Scientist: The target is a methylated-DNA-[protein]-cysteine S-methyltransferase DNA binding domain-containing protein from Bacillota: MNAFTKNAVEIIQSIPEGKVMTYGQIAALAGSPRGARQVVRILHSMSRKYKLCWHRVVSAQGKISIKDEEGYRLQIMLLQDEGVVVTNDGYVDLQQYGA

The starting binder is a nanobody: QVQLVESGGGVVQPGRSLRLSCAASGSISSFLRIGWYRQAPGKQRELVASISISTSSTNYADSVKGRFTISRDNSKNTMYLQMNSLKPEDTAVYYCYAFYPGGFPGSRSSDGVYWGQGTQVTVSS

Predicted structure:
């Protein structure tokens, strides 16, 4: 596992319950500010193995952008279960819930 | 792979209490969050209560705050919902659920939420 991937996994694992990070934020902290697409790939390939709380990762401006309809609804459910407010159009307030 | 079985539902008069149980076929300590949803006739399923396994932090719907209490007994792999001061609007099928991180949505291993089959609670005079 290369250094960026190891760092990204550790950062995602560190997101507290009730808080979120963006893909770009994780990429920057992991050492490659332009690596948001790589963070998406890490979530696809490693979430089950490393038990990553992918529901705490949102796109820019706090948008829930998963294209899979069931995944989209599941992310909203899981965030709401942790006390995170999600607007009707799928946004999380990063000022309040950003880690 | 994990089975959740609810019990304790029934028909009660307004103002009375019920205690729901949810027994898991495996260790509940492996989940991140467990809880209860309910669905009244003609309505969407809504959160009632949930609890974080690691922190014991709880979340309750506003409509049940102060009346319902979620709890768990890890040694029995069981969670509970104590329902006090029941009202007719609490009438619903109550479902327990458990979550642990599965695969990312769109992968073949994206299952991470387990649901029970539900137990009916009816509050009427």
């Amino acid at each position: 596992m290369n250094a960026f991937t190891k760092n990204a996994v550790e950062i995602i694992q560190s997101i507290p319950e009730g808080k979120v990070m963006t893909y770009g934020q994780i990429a920057a902290l992991a050492g490659s500010p332009r690596g948001a697409r790589q963070v998406v790939r890490i979530l696809h390939s490693m979430s089950r193995k490393y038990k990553l709380c992918w529901h705490r990762v949102v796109s820019a401006q706090g948008k829930i952008s998963i294209k899979d309809e069931e995944g989209y609804r599941l992310q909203i459910m899981l965030l709401q279960d942790e006390g995170v407010v999600v607007t009707n159009d799928g946004y999380v307030d990063l000022q309040q819930y950003g880690a | 792979q994990v089975q959740l079985v609810e019990s304790g539902g029934g028909v009660v008069q307004p103002g009375r209490s019920l205690r729901l149980s949810c027994a898991a076929s495996g260790s509940i300590s492996s989940f991140l969050r467990i809880g209860w949803y309910r669905q009244a006739p003609g309505k969407q399923r809504e959160l009632v209560a949930s609890i974080s396994i690691s922190t014991s932090s709880t979340n309750y719907a506003d409509s049940v705050k102060g009346r319902f209490t979620i709890s768990r007994d890890n040694s029995k792999n069981t969670m509970y919902l104590q329902m006090n001061s029941l009202k007719p609007e609490d009438t619903a099928v109550y479902y327990c659920y458990a979550f642990y991180p599965g695969g990312f949505p769109g992968s073949r291993s994206s299952d991470g939420v387990y649901w029970g089959q539900g137990t009916q609670v009816t509050v009427s005079s």

Where does it sit?

Colleague: On a mostly helical surface. Its CDR1, CDR2 and framework face an acidic patch around the target's E17, D81 and E82. CDR3 covers the target's hydrophobic L43, W54, I66 and L74, near basic R48 and K51. Numbering is sequential along each chain, with no antibody scheme. All structures and binding effects here are computed rather than measured.

Scientist: Is binding worse or better with R33G+Y97K+G103W?

Colleague: Predicted to be far worse. In the parent, R33 in CDR1 forms a salt bridge with target E17. In CDR3, Y97 hydrogen-bonds to target D81, and G103's backbone to target W54. The mutant has no reliable pose, and any of these substitutions could be responsible.

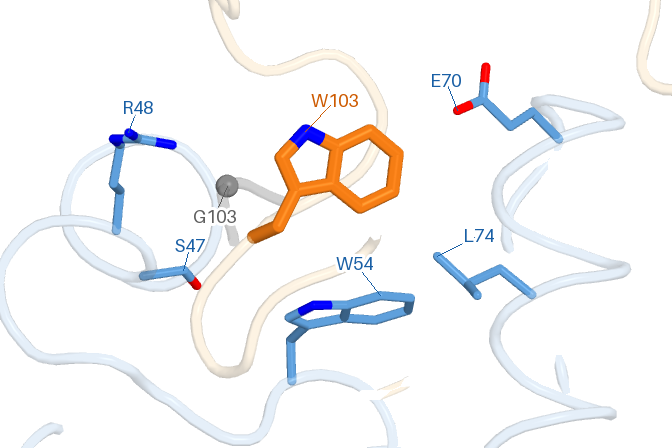
G103W near target S47, R48 and W54, with the old side chain gray, the new one orange and target residues blue. The close-ups each come from a single predicted structure, whose polar contacts are dashed; only those that persist from model to model count as bonds in the text.

Scientist: Quick sanity check on S110D: gain, loss, or wash?

Colleague: A predicted gain, so this becomes the parent. The CDR3 serine has no lasting target contact, whereas aspartate forms a salt bridge with target R48, which probably explains the benefit. The binder's Y37 and Y97 also settle against target D81, although its V113 leaves target L74.

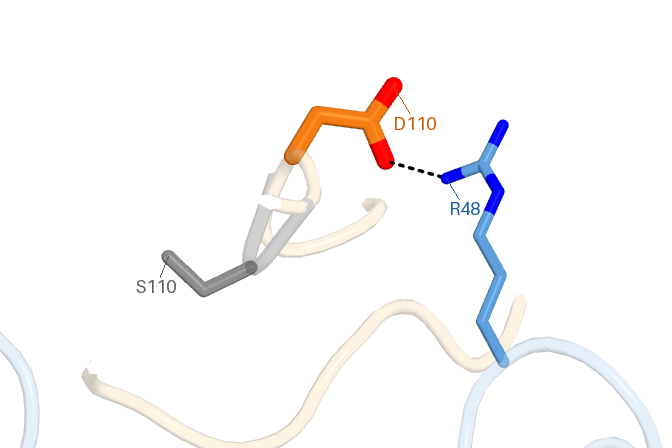
S110D beside target R48.

Scientist: Is S57R+Y100E+S107E something I'd regret ordering, binding-wise?

Colleague: Not really; predicted binding is about unchanged, and the parent stays. R57 in CDR2 gains a hydrogen bond to the backbone of target E17. In CDR3, E100 trades tyrosine's hydrogen bond and packing with target K51 for a salt bridge, while position 107 still only grazes target H44. The new polar contacts may just offset what is lost.

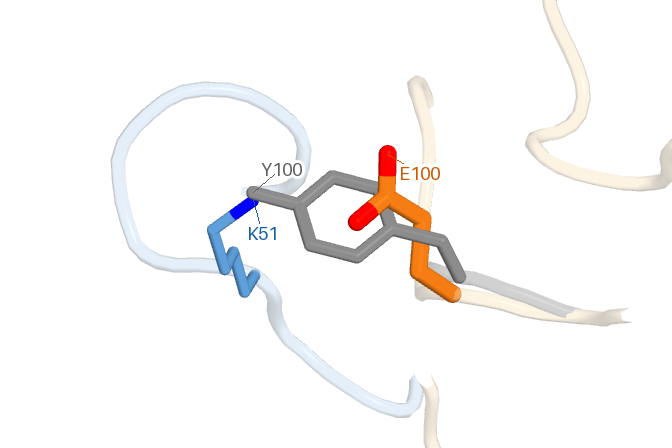
Y100E beside target K51.

Scientist: Does R33L+G102D+S107Y make binding worse or better?

Colleague: Far worse, by prediction, with no dependable pose. Leucine cannot reproduce R33's salt bridge to target E17. The substitutions at 102 and 107 add charge and bulk where CDR3 only brushes the target, so they may contribute too.

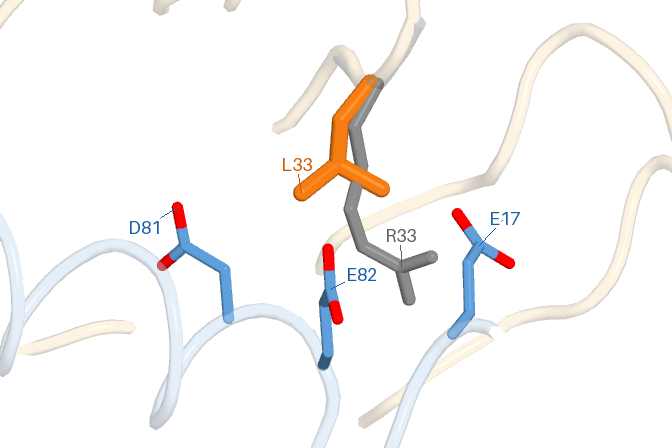
R33L laid onto the parent's pose, near target E17, D81 and E82.

Scientist: G103L+S109P+D110S: gain, loss, or wash?

Colleague: A large predicted loss. L103 keeps the backbone hydrogen bond to target W54 and rests against target R48. But P109 loses serine's light touch on R48, and reverting D110 removes the salt bridge there. The binder's Y100 also loses its hydrogen bond to target K51. Replacing a glycine and adding a proline may restrict CDR3's shape, though these effects cannot be separated.

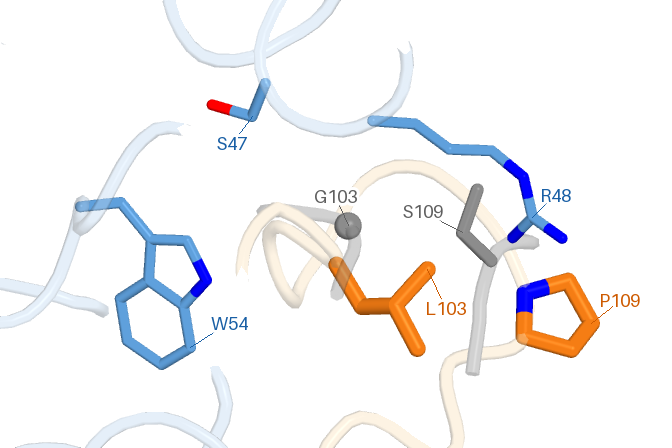
G103L+S109P near target S47, R48 and W54.

Scientist: Would I regret ordering D111N?

Colleague: Not really; expected binding stays about level, and we keep the parent. Both versions of this CDR3 residue lie against target L74, and the binder's P101 adds contact with target C53. The charge at 111 appears dispensable, which makes sense beside a leucine.

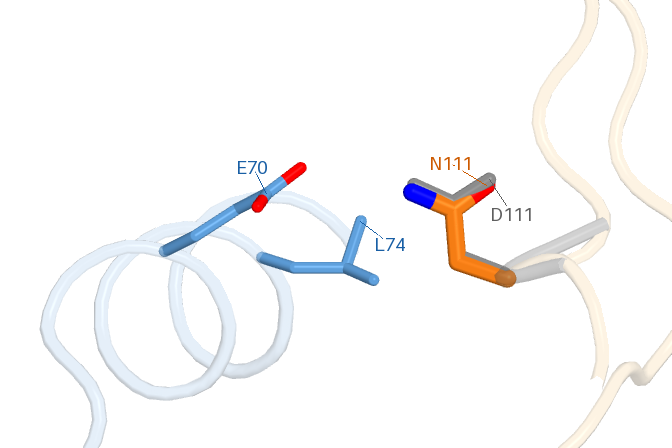
D111N near target E70 and L74.

Scientist: Is binding worse or better with L32S+S107E+D111N?

Colleague: Neither, in the prediction, so the parent stands. Shrinking CDR1's L32 removes only a marginal contact with target C53, and N111 again meets target L74. E107 now lies against target H44 and hydrogen-bonds to it, but the combination shows no net benefit.

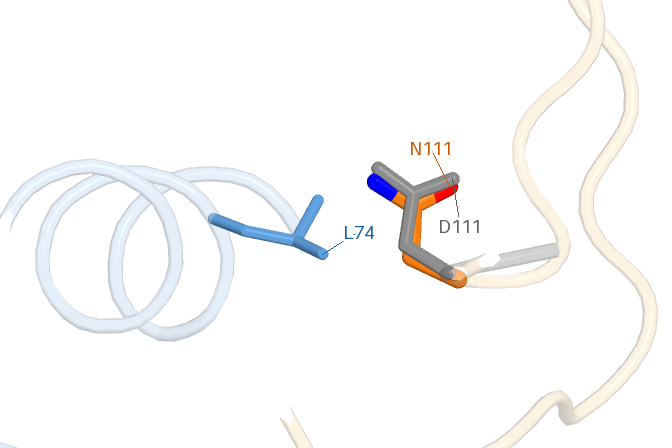
D111N beside target L74.

Scientist: Quick check on R33V: gain, loss, or wash?

Colleague: A large computed loss, with no trustworthy pose, and here a single substitution is responsible. Arginine pairs with target E17, hydrogen-bonds to the backbone of target D81, and lies along D81 and E82. Valine is short and uncharged, so I infer that this acidic patch favors arginine's reach and positive charge.

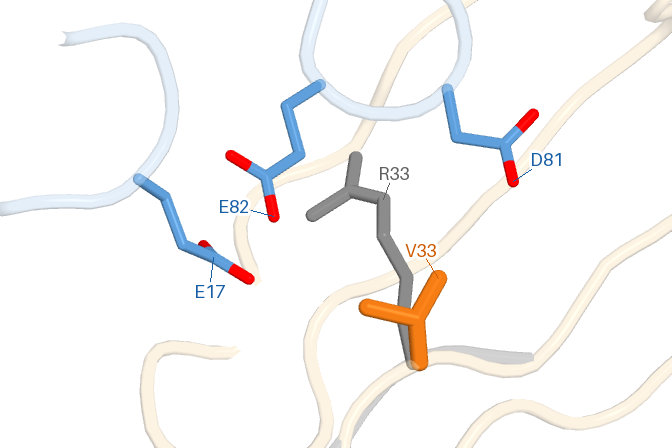
R33V laid onto the parent's pose, near target E17, D81 and E82.

Scientist: Is Y100F+G103P+D111E an order I'd regret?

Colleague: Probably; predicted binding is far worse. Without its hydroxyl, F100 cannot hydrogen-bond to target K51 and hardly reaches it. P103 meets target R48 but loses the backbone bond to target W54, plausibly because proline is rigid and lacks an amide hydrogen. E111 leaves target L74. The binder's Y37 also lets go of target D81, although R33 and S50 gain polar contacts there. No single culprit emerges.

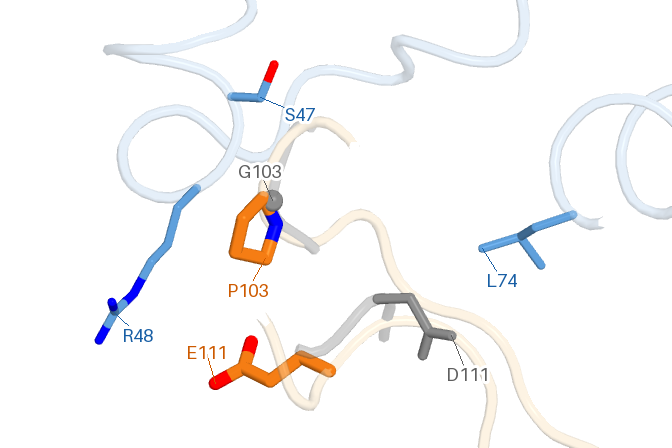
G103P+D111E near target S47, R48 and L74.

Scientist: Worse or better with P101Q?

Colleague: Far worse, as modelled. This CDR3 proline rests on target K51. Glutamine keeps that contact, extends to target L52 and C53, and hydrogen-bonds to L52's backbone. Meanwhile, the binder's Y100 loses its hydrogen bond to K51, and Y37 and Y97 lose packing against target D81. Proline may hold the loop in a useful shape that extra local contacts cannot replace.

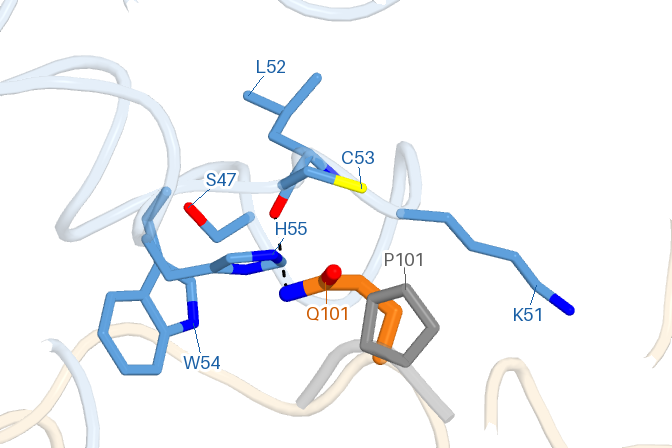
P101Q near target K51, L52 and C53.

Scientist: And S52D+N59S+Y100W: gain, loss, or wash?

Colleague: A large predicted loss, with no convincing pose. In CDR2, S52 hydrogen-bonds to target E17, so aspartate there could be repelled. Serine may be too short to replace N59's bonds to the backbone of target Q80 and D81, and tryptophan lacks the hydroxyl that Y100 offers target K51. Each is a plausible contributor.

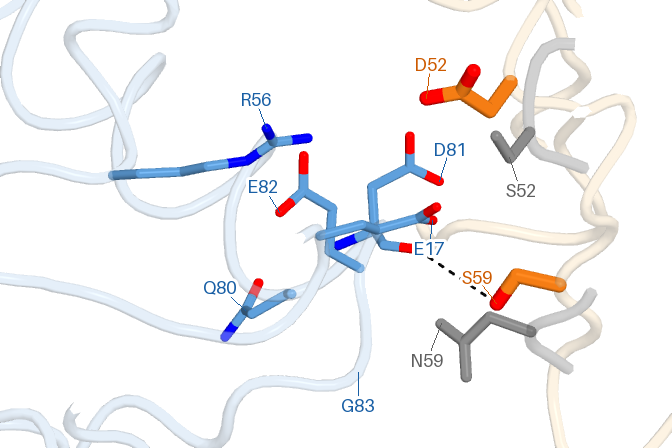
S52D+N59S near target E17, Q80 and D81.

Scientist: Would I be sorry I ordered R33F+S50P+S57E?

Colleague: Probably; expected binding is far worse, and the pose is again unresolved. Phenylalanine removes R33's charge, proline cannot donate the hydrogen bond that CDR2's S50 makes to target D81's backbone, and E57 puts an acid near target E17. All seem poorly suited to this acidic patch.

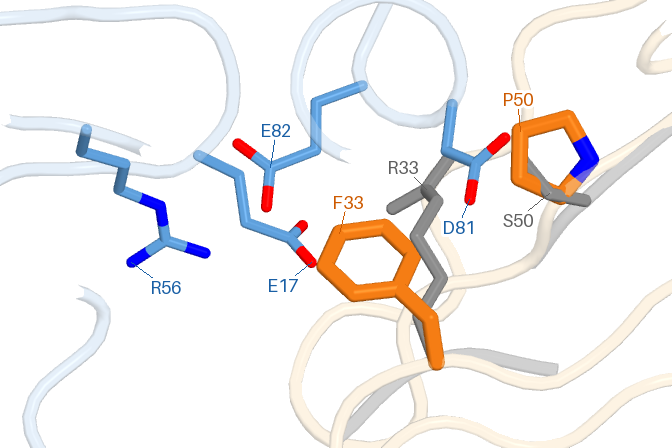
R33F+S50P laid onto the parent's pose, near target E17, D81 and E82.

Scientist: Is binding worse or better with S50T+F99Y+R108S?

Colleague: Predicted to be better, making this the new parent, with D110 retained. T50 keeps serine's hydrogen bond to target D81's backbone and adds packing against that residue, presumably through its methyl group. In CDR3, Y99 stays on target L78 but leaves H55, while position 108 has no stable contact before or after. The binder's T55 gains a hydrogen bond to target E17, and S107 to target H44's backbone. The credit belongs to the combination.

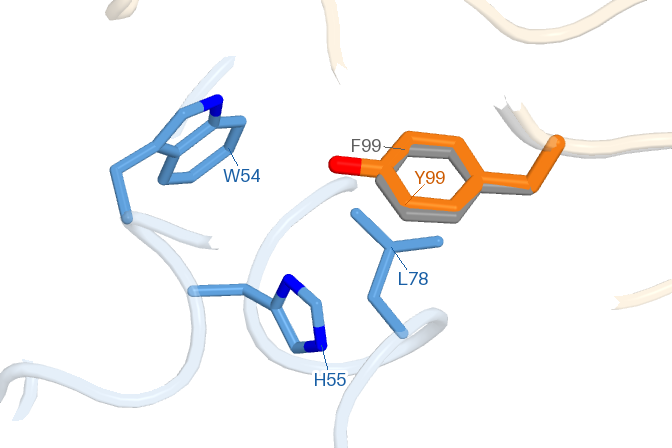
F99Y near target W54, H55 and L78.

Scientist: Sanity check on G102L: gain, loss, or wash?

Colleague: A large predicted loss. Glycine only skims target S47, R48 and W54; leucine skims R48 alone, and the binder's S107 loses its bond to target H44's backbone. Those small changes hardly explain the size of the drop. CDR3 may need a backbone turn that glycine adopts more easily.

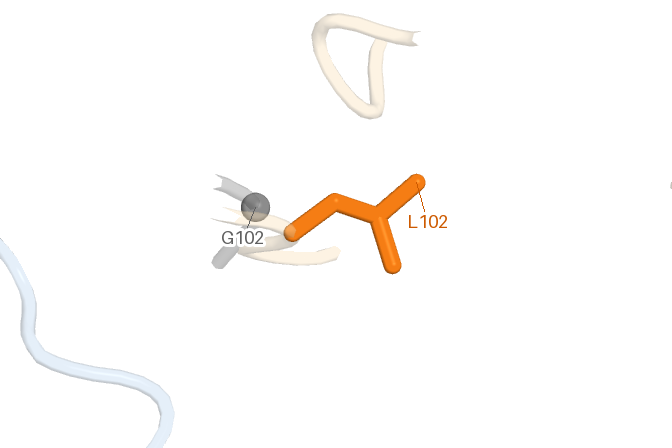
G102L, with no target residue close enough to be drawn.

Scientist: Is L32S+T50S+S57R something I'd regret ordering?

Colleague: Probably; modelled binding is far worse. S50 keeps the hydrogen bond to target D81's backbone but gives up threonine's packing, and positions 32 and 57 lose their faint target contacts. Farther away, the binder's Y100 leaves target K51 and S107 loses its bond to target H44's backbone. L32S and S57R each appear in earlier neutral mutants, so the reversion or the combination may matter, but neither explanation is established.

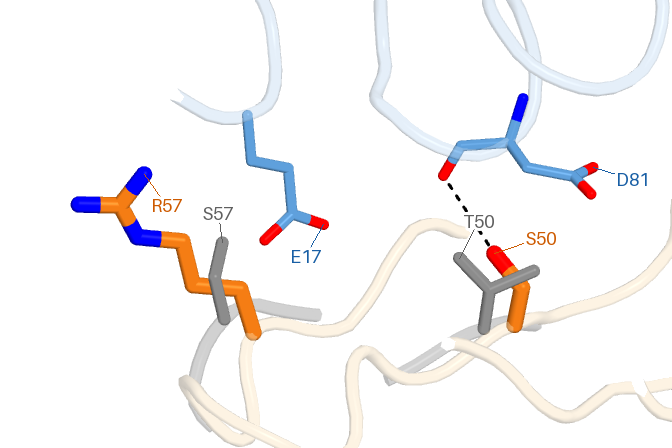
T50S+S57R near target E17 and D81.

Scientist: Does Y99Q leave binding worse or better?

Colleague: Worse, by prediction. Glutamine still reaches target L78, and the binder's G102 gains a backbone hydrogen bond to target W54. However, its Y100 comes off target K51 and T55 loses its bond to target E17. An aromatic ring at 99, phenylalanine or tyrosine, may support the surrounding interface better than a flexible polar chain.

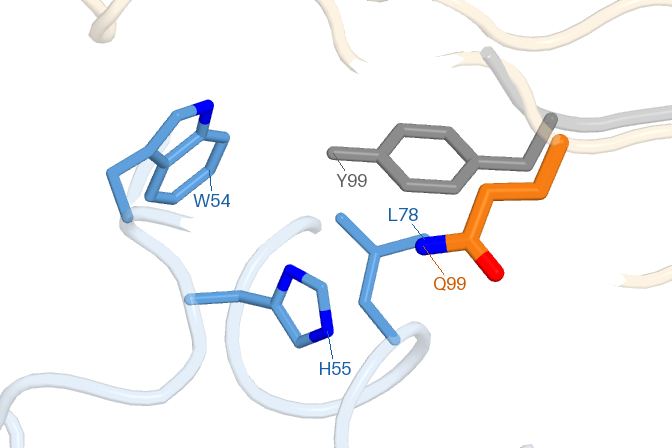
Y99Q near target W54, H55 and L78.

Scientist: R33F+S57F+F104Y: gain, loss, or wash?

Colleague: A predicted loss, so the parent stays. The pose shifts: F33 gives up the salt bridge to target E17 and lies against L74, M77, L78 and D81, while F57 meets target Q80. Y104 keeps phenylalanine's contacts with target L43, H44, W54 and I66. The binder's S52 and T55 gain hydrogen bonds to D81, but framework Y37 loses both M77 and D81. Losing arginine is a likely contributor, though it is not isolated here.

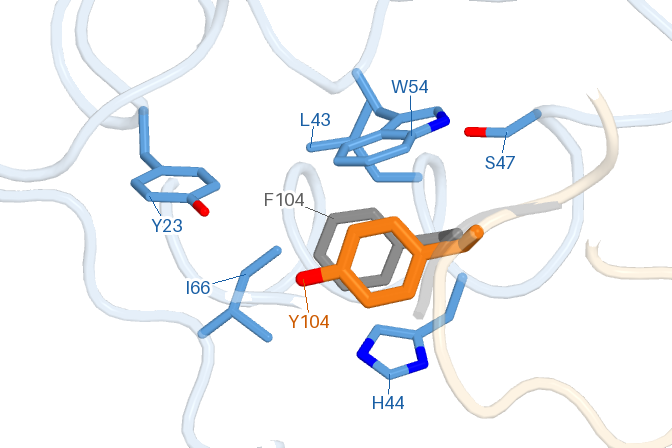
F104Y near target L43, H44, W54 and I66.

Scientist: Which design comes out on top?

Colleague: The one carrying S50T+F99Y+R108S+S110D, predicted to bind far better than the start, with a confidently modelled interface. Its sequence is: QVQLVESGGGVVQPGRSLRLSCAASGSISSFLRIGWYRQAPGKQRELVATISISTSSTNYADSVKGRFTISRDNSKNTMYLQMNSLKPEDTAVYYCYAYYPGGFPGSSSDDGVYWGQGTQVTVSS

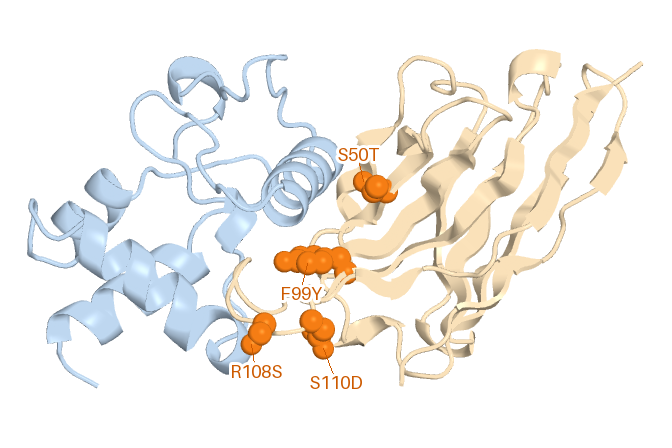
The final complex, with the target pale blue, the binder pale orange and side chains that differ from the start as orange spheres.

Scientist: So what does this target want from a binder?

Colleague: At the target's acidic patch, the predictions favor a long, positive side chain at binder position 33, surrounded by neutral hydrogen-bond donors: Y37, T50, S52, T55, N59 and Y97. The binder's Y37, Y97 and W115 also cover target M77.

In CDR3, they favor an aromatic residue at 99 against target L78, and a polar partner for target K51 at 100. P101 and G102 appear to shape the loop, G103 bonds to target W54, and F104 and P105 cover W54 and I66. Aspartate at 110 helps when introduced, although its salt bridge to target R48 is not among the final model's contacts. Position 111 accepts aspartate or asparagine.

The predictions argue against replacing R33, P101 or G102 and, less certainly because other substitutions come along, against replacing G103 or adding acids near target E17. Extra local contacts are a poor guide when contacts elsewhere are lost.